Biochemist: The target is glutaredoxin, a small redox protein. Where on it does this nanobody sit?

Structural biologist: It covers a helix, the neighboring strand and nearby loops. The structures are all predictions, and computation alone decides whether a change strengthens, weakens or maintains binding.

Biochemist: The target sequence is MFRIYGKEGCGSCQKLIMVMELLGKEYDYLILGDDFTEDEFEEKFPNKTLLPQVEYDGKYIGNGNETVQYLKEHRIF

The starting nanobody is QVQLVESGGGLVQAGGSLRLSCAASGIPIIGASMAWYRQDPGKQRALVARISLLGITDYDDSVKGRFTISRDNAKNTVHLQMNSLKPEDTAVYYCNAIDPYKAVKYWGQGTQVTVSS

Folding the sequences together gives this model.
């Protein structure tokens, strides 16, 4: 299952969520302030400043663009 | 102004069935990803079932074959049919909506499901 760590209204989050919906991928969308804190984000993703940050089954995939590229490379498009 | 209102929870004996309903207002569910989550005391909410924009369903392994998520776009309502209920299914169940165009999500207030042995 993909975990998407994002925030409300972020453009990269909108793009990634729509990609997940169109590909039928199982995901959980987590929102900064509602589901996790800035401290929790820094602990989980050291030195990462972009949103969203994405995990698959607990394994770090990358930010939004890197995740789209990951999906392309695994012939998921 | 988005509201999700759950109903259909209650007390039921093991092996019984319940049908949860989530009436949405302020958001058309045809344009949203809809889900049911559960929350146990002291734990984070956990995904139970999801239905995507395209109608693709996904279930937690513990409920596969027993629970069915569906939506009625005309009534703007999402359902969770819960069959063969077990005491382990006892939790507060929350309706969830994700609006992918805004990258936001909404929660209902929850409905208690209690399954007695």
């Amino acid at each position: 299952m993909f975990r998407i760590y994002g925030k409300e209204g972020c453009g990269s989050c909108q793009k990634l969520i729509m990609v997940m919906e169109l590909l039928g991928k199982e995901y959980d969308y987590l929102i900064l302030g509602d589901d996790f804190t800035e401290d929790e984000f820094e602990e989980k993703f050291p030195n990462k400043t972009l949103l969203p940050q994405v995990e698959y089954d607990g394994k770090y995939i990358g930010n939004g663009n890197e995740t789209v590229q990951y999906l392309k490379e695994h012939r998921i498009f | 102004q988005v509201q999700l209102v759950e109903s259909g929870g209650g007390l039921v004996q093991a092996g019984g069935s319940l049908r949860l309903s989530c009436a949405a207002s302020g958001i058309p569910i045809i344009g949203a990803s809809m889900a049911w989550y559960r929350q146990d005391p002291g734990k984070q909410r956990a995904l139970v079932a999801r239905i995507s924009l395209l109608g693709i369903t996904d279930y937690d392994d513990s409920v596969k074959g027993r629970f069915t998520i569906s939506r009625d776009n005309a009534k703007n309502t999402v359902h969770l049919q819960m069959n063969s209920l077990k005491p382990e299914d006892t939790a507060v169940y929350y309706c969830n909506a994700i609006d992918p165009y805004k990258a936001v999500k909404y929660w209902g207030q929850g409905t208690q499901v209690t399954v007695s042995s």

Numbering runs sequentially along each chain, with no antibody scheme. The first design combines S52->L in CDR2 with Y101->S in CDR3. S52 only grazes the target's E21, while Y101 packs on M18 and hydrogen-bonds to Q14 through its backbone. How does it compare with the start?

Structural biologist: The calculation favors it, and both substitutions carry forward. L52 rests on the target's E21 and G24. S101 keeps the backbone bond but leaves M18, and the binder's Y37 loses a hydrogen bond to the target's D28. Leucine may fill space that serine leaves empty, but neither substitution can be credited alone.

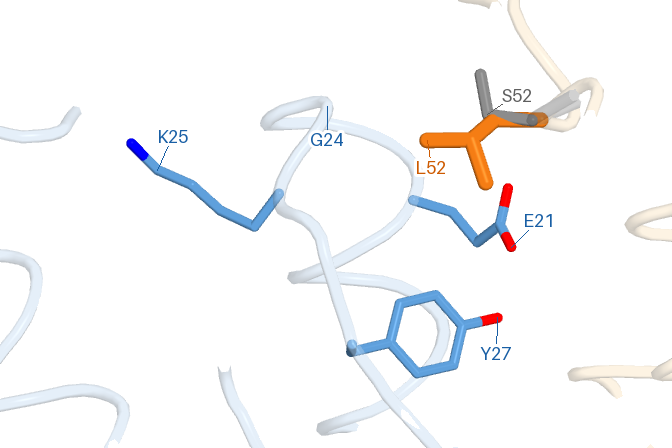
S52->L beside the target's E21, G24, K25 and Y27, with the old side chain gray, the new one orange and target residues blue. Throughout, dashed lines are the polar contacts of just the one model drawn; the text counts only contacts that most of the models share.

Biochemist: What about L53->H in CDR2? The leucine lies against the target's M18 and E21, with a backbone hydrogen bond to E21.

Structural biologist: It is far inferior by the score to the best design so far, and no reliable pose emerges. A polar ring may be a poor replacement for leucine against methionine.

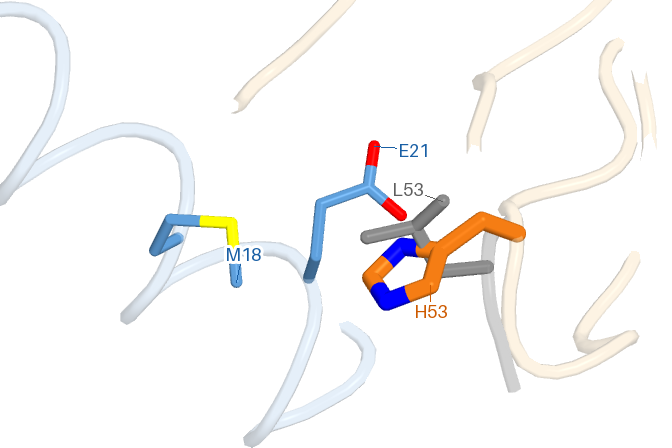
L53->H with the target's M18 and E21.

Biochemist: In CDR1, S33 hydrogen-bonds to the target's E21. What does S33->L do?

Structural biologist: The calculation strongly disfavors it. L33 only brushes the target's E21 and Y27, and the binder shifts, gaining contacts through L53 and L54 but losing others through L52, D58 and P100. Replacing a small hydroxyl-bearing side chain with hydrocarbon probably costs both the bond and the fit.

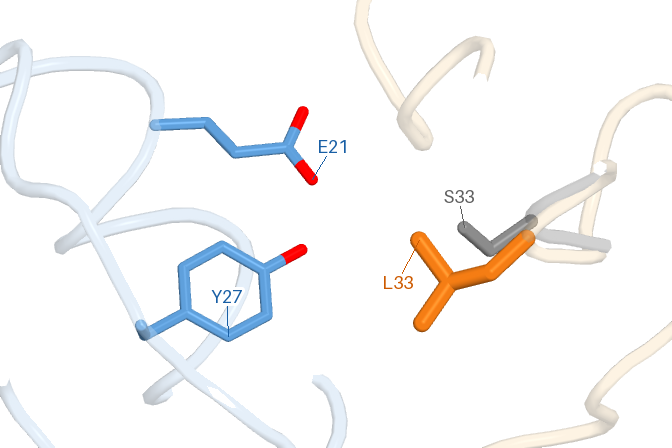
S33->L near the target's E21 and Y27, with the old binder laid onto the new pose.

Biochemist: Next come R50->W and S101->L together. R50, in CDR2, hydrogen-bonds to the backbone of the target's Y27, and the backbone of S101 bonds to Q14.

Structural biologist: That pair is much inferior by the score. W50 packs on the target's E26 without the bond to Y27. L101 keeps its backbone bond and reaches M18, while the binder's P100 moves from M18 to E21. Losing arginine's bond could matter, though the effects cannot be separated.

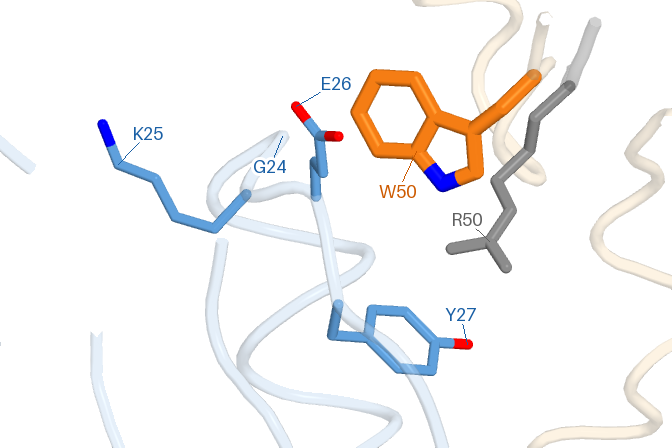
R50->W by the target's G24, K25, E26 and Y27.

Biochemist: L54 in CDR2 packs on the target's L22. How does L54->K fare?

Structural biologist: It is disfavored by the calculation. Lysine still touches L22 and adds a hydrogen bond to its backbone. Presumably that does not repay the cost of putting a charge at a contact between leucines.

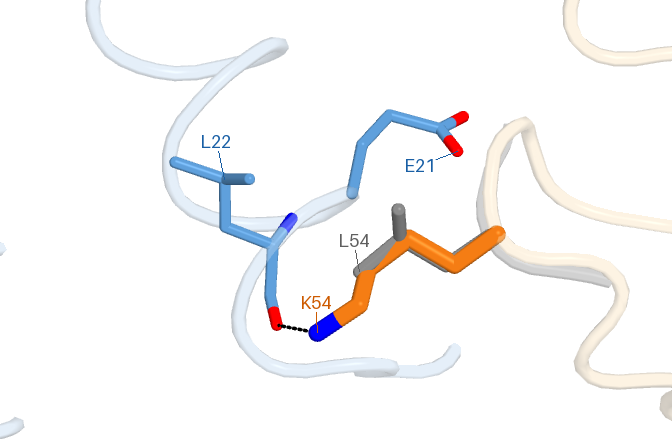
L54->K next to the target's E21 and L22.

Biochemist: Now P100->T with K102->A, in CDR3. The proline sits on the target's I17 and M18, and K102 makes a backbone-to-backbone hydrogen bond with G9.

Structural biologist: By the score, this design is far inferior. T100 packs on the target's I17 and E21, and A102 bonds through its backbone to Q14. Both it and the binder's A103 lose their backbone bonds to G9. Proline may help hold the loop's shape, but either substitution could be responsible.

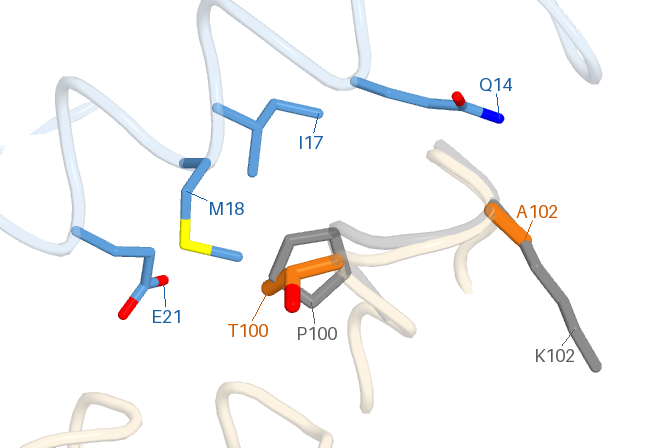
P100->T and K102->A with the target's Q14, I17, M18 and E21.

Biochemist: Back at S33, with its hydrogen bond to the target's E21, what happens with S33->V?

Structural biologist: Valine is heavily disfavored by the calculation, and the binder has no dependable placement. Valine and leucine both lack a hydroxyl and add bulk, so this position seems to need something small and polar.

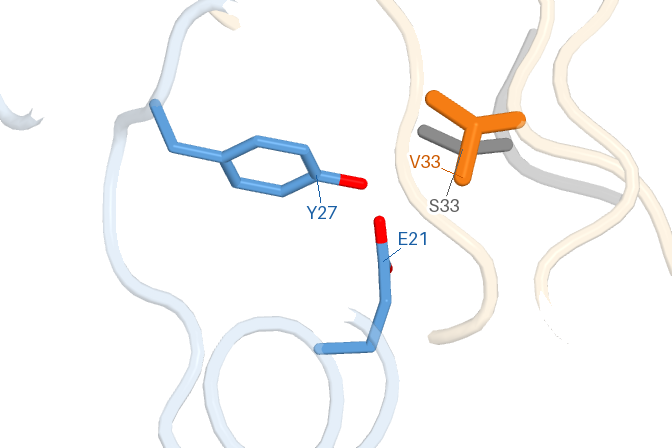
S33->V near the target's E21 and Y27.

Biochemist: I98 in CDR3 lies on the target's Y27 and Y29. And I98->L?

Structural biologist: The two are about level by the score, so isoleucine stays. Leucine touches both tyrosines and also I17. The binder's Y37 gains a hydrogen bond and R50 a salt bridge, both with the target's D28, while A103 loses its backbone bond to G9. Either aliphatic shape appears to suit this surface.

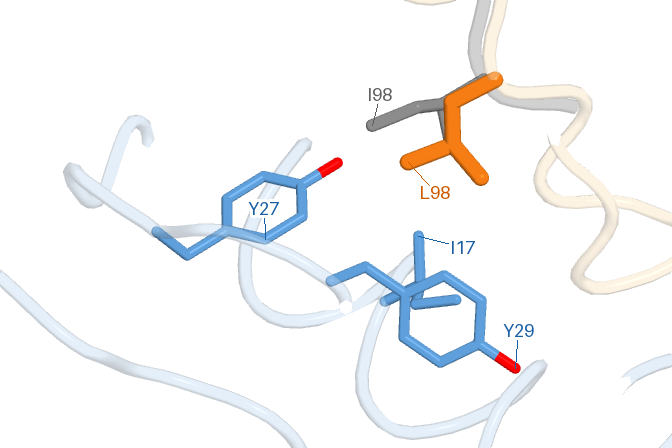
I98->L among the target's I17, Y27 and Y29.

Biochemist: L52 packs on the target's E21 and G24. What does the calculation make of L52->D?

Structural biologist: It disfavors aspartate by a wide margin. The packing disappears and a negative charge sits near the target's E21, so repulsion probably compounds the loss.

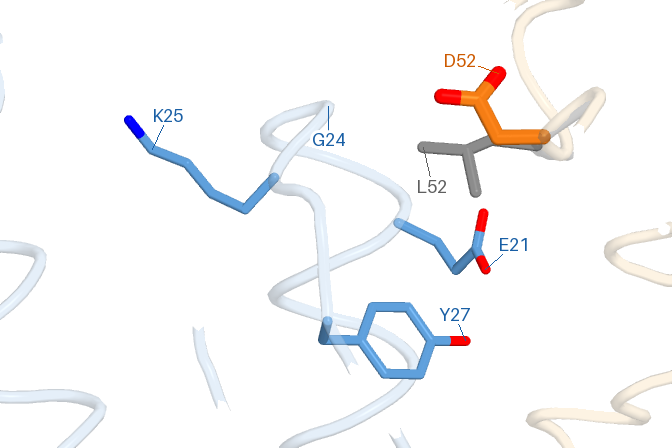
L52->D beside the target's E21, G24, K25 and Y27.

Biochemist: V104 in CDR3 rests against the target's E8. Where does V104->A land?

Structural biologist: It is superior by the score and joins the best design so far. Alanine still packs on E8. However, the binder's D58 loses its packing on the target's E26, A103 its backbone bond to G9, and K105 its contact with I31. The contacts do not explain the gain, though a smaller side chain may let the loop settle more easily.

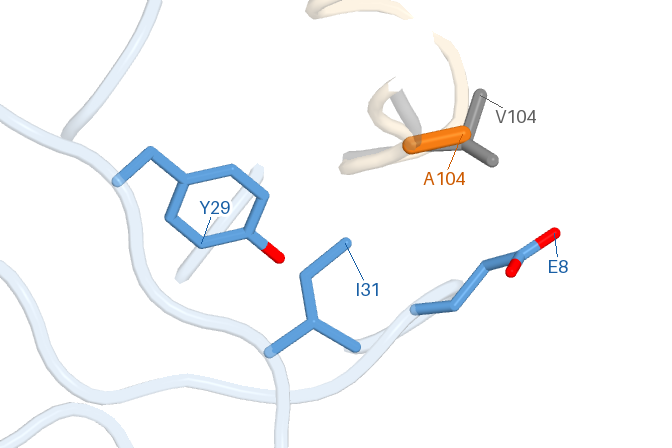
V104->A with the target's E8, Y29 and I31.

Biochemist: With A104 now on the target's E8, what about A104->P?

Structural biologist: Proline is sharply disfavored by the calculation, and the pose becomes uncertain. Its ring restricts the backbone and removes an amide hydrogen, which this stretch of CDR3 may not tolerate.

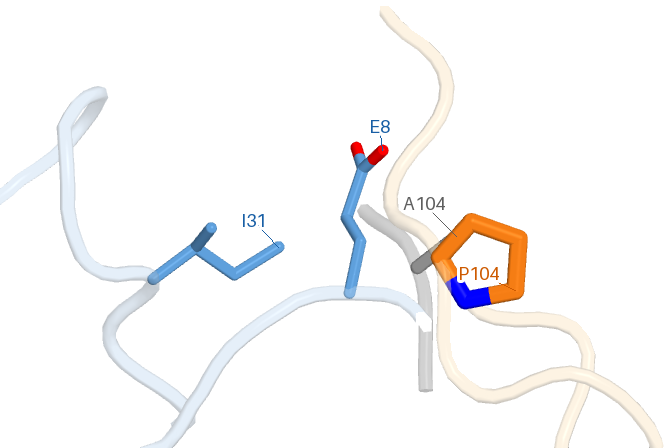
A104->P near the target's E8 and I31.

Biochemist: L52->D comes up again, now alongside A104. The leucine still covers the target's E21 and G24.

Structural biologist: The result is inferior by the score, plainly so, although the gap is smaller than before. Aspartate again gives up the packing and lies close to E21, which supports the idea that a negative charge is unwelcome here.

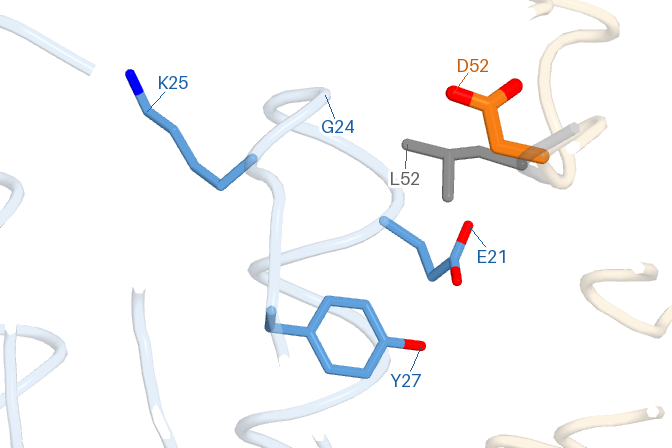
L52->D in the A104 design, with the target's E21, G24, K25 and Y27.

Biochemist: Consider L53->N with A103->Y. L53 has its packing on the target's M18 and E21 and its backbone bond to E21. A103, in CDR3, nestles against C13, Q14 and Y29, with a backbone bond to Y29.

Structural biologist: The calculation strongly disfavors the combination and yields no trustworthy pose. Asparagine offers less nonpolar surface, and tyrosine may overfill the space alanine occupies. Either could be enough.

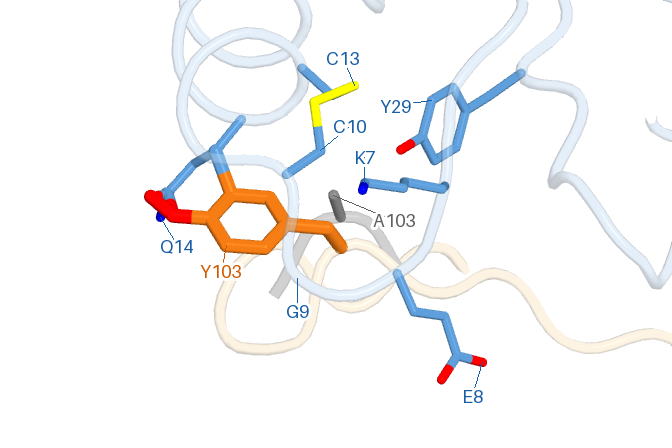
A103->Y by the target's G9, C13, Q14 and Y29.

Biochemist: And L53->Y alone, at that same contact with the target's M18 and E21?

Structural biologist: It comes out far inferior by the score. Tyrosine keeps the packing and the backbone bond, so the contacts do not account for the drop. Together with histidine, it suggests that leucine's aliphatic shape fits better than a ring.

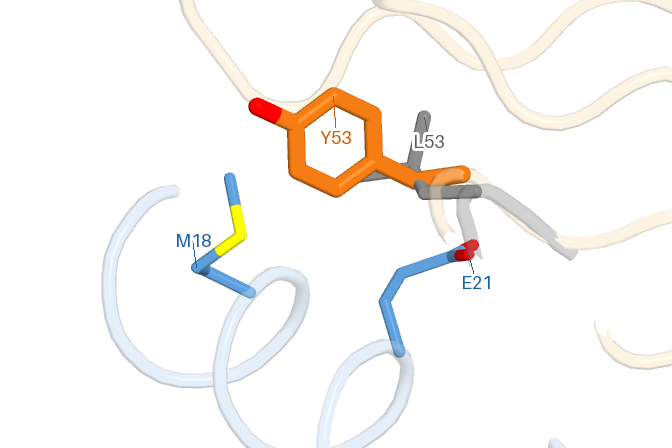
L53->Y against the target's M18 and E21.

Biochemist: The next design pairs I98->F with A104->T. I98 touches the target's Y27 and Y29, and A104 touches E8.

Structural biologist: It is greatly disfavored by the calculation, with no convincing arrangement of the complex. Both side chains grow, so crowding is plausible, but I cannot assign it to one position.

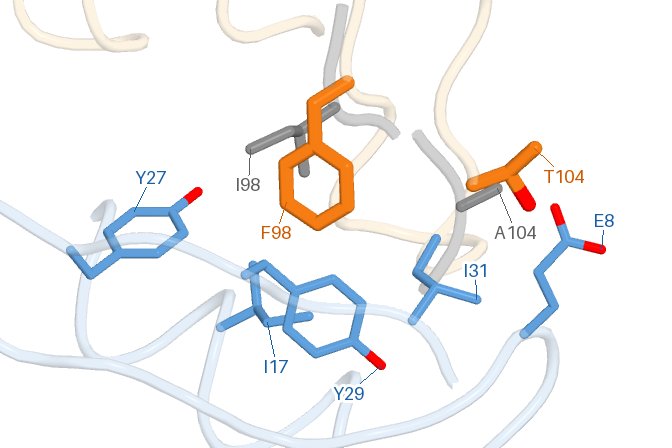
I98->F and A104->T with the target's E8, I17, Y27, Y29 and I31.

Biochemist: K105 in CDR3 forms a salt bridge with the target's D35 and hydrogen-bonds to the backbone of Y29. What follows from K105->E?

Structural biologist: The design is much inferior by the score, and its placement is unreliable. Glutamate cannot donate that hydrogen bond and would probably repel D35.

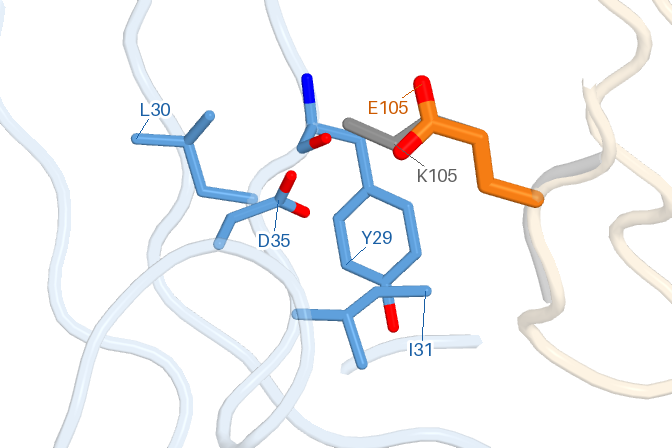
K105->E near the target's Y29, L30, I31 and D35, with the variant laid onto the earlier design's pose.

Biochemist: How about K105->Y, replacing the same links to the target's D35 and Y29?

Structural biologist: The calculation strongly disfavors this too. Tyrosine packs on the target's I31 and D35 and hydrogen-bonds to D35, but the salt bridge and the bond to Y29 are gone. Both replacements point to a need for lysine's positively charged tip.

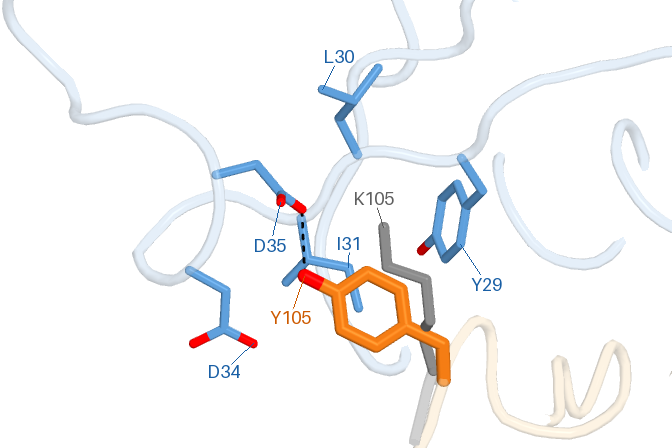
K105->Y with the target's Y29, L30, I31, D34 and D35.

Biochemist: Then L52->R with A103->I. L52 lies on the target's E21 and G24, while A103 fits against C13, Q14 and Y29 and bonds to Y29 through its backbone.

Structural biologist: These are far inferior by the score, leaving no credible pose. Arginine might seem a match for E21, but its length, or isoleucine's bulk, may prevent a close fit. Both designs that enlarge A103 carry another substitution, so a size limit there remains tentative.

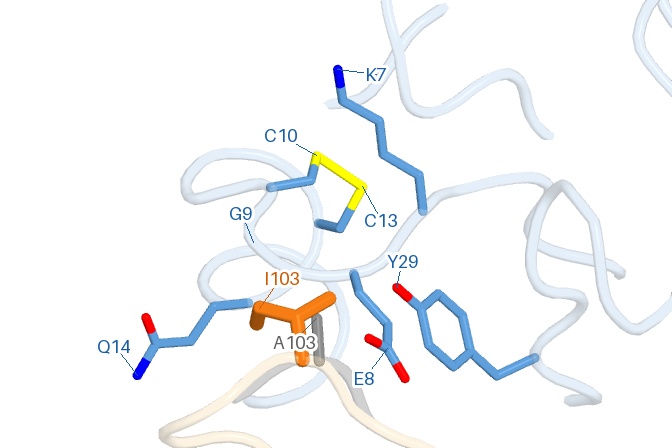
A103->I by the target's G9, C13, Q14 and Y29.

Biochemist: D58 in CDR2 sits near the like charge of the target's E26. What does D58->H give?

Structural biologist: Histidine is favored by the calculation and is kept. It packs on the target's K25 and E26 and hydrogen-bonds to the backbone of G24 and E26. The binder's S33 gains a hydrogen bond to the target's Y27, and Y37 now bonds to and packs on D28. The likely benefit is relief of repulsion together with a closer fit along the strand.

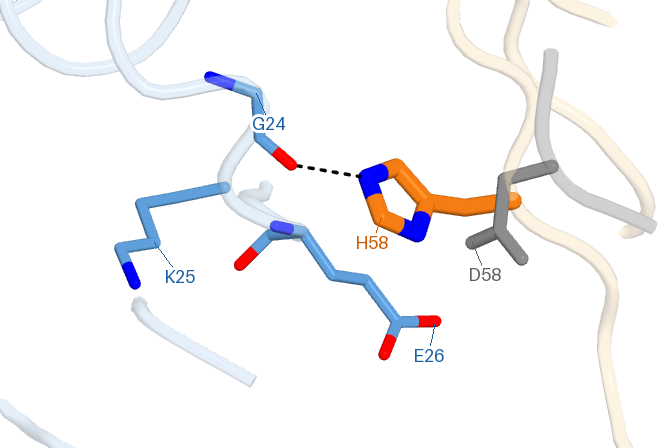
D58->H beside the target's G24, K25 and E26.

Biochemist: Which design is best overall?

Structural biologist: The one carrying S52->L, D58->H, Y101->S and V104->A. It is far superior to the start by the score, and its interface is predicted with confidence.

Its sequence is QVQLVESGGGLVQAGGSLRLSCAASGIPIIGASMAWYRQDPGKQRALVARILLLGITHYDDSVKGRFTISRDNAKNTVHLQMNSLKPEDTAVYYCNAIDPSKAAKYWGQGTQVTVSS

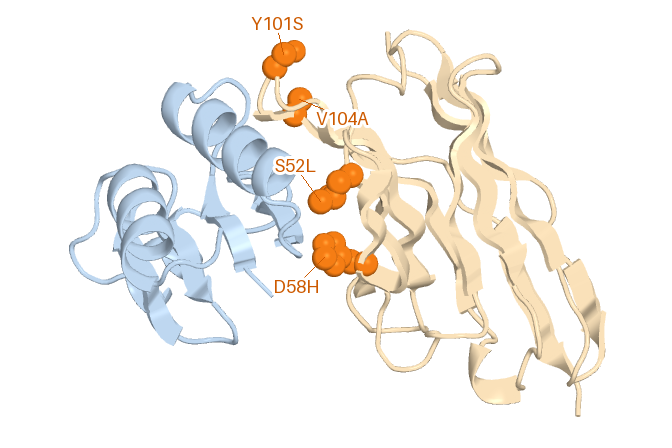
The whole final complex, with the target pale blue, the binder pale orange and side chains that differ from the start as orange spheres.

Biochemist: So what does this target want from a binder?

Structural biologist: Along the target's helix, the predictions favor nonpolar packing from the binder's L52, L53 and L54, with small, polar S33 bonding to E21. The target's tyrosines accept isoleucine or leucine at binder position 98. Along the strand and its flanking loops, the favored partners are H58 near the target's E26, positively charged K105 at D35 and, less certainly, R50 at the backbone of Y27.

In CDR3, alanine is preferred to valine or proline at 104. Keeping P100, the backbone bonds of S101 and K102, and a small A103 looks sensible, though those positions change only in pairs. The predictions argue against acidic residues at binder positions 52, 58 and 105, rings at 53, lysine at 54 and hydrophobic bulk at 33.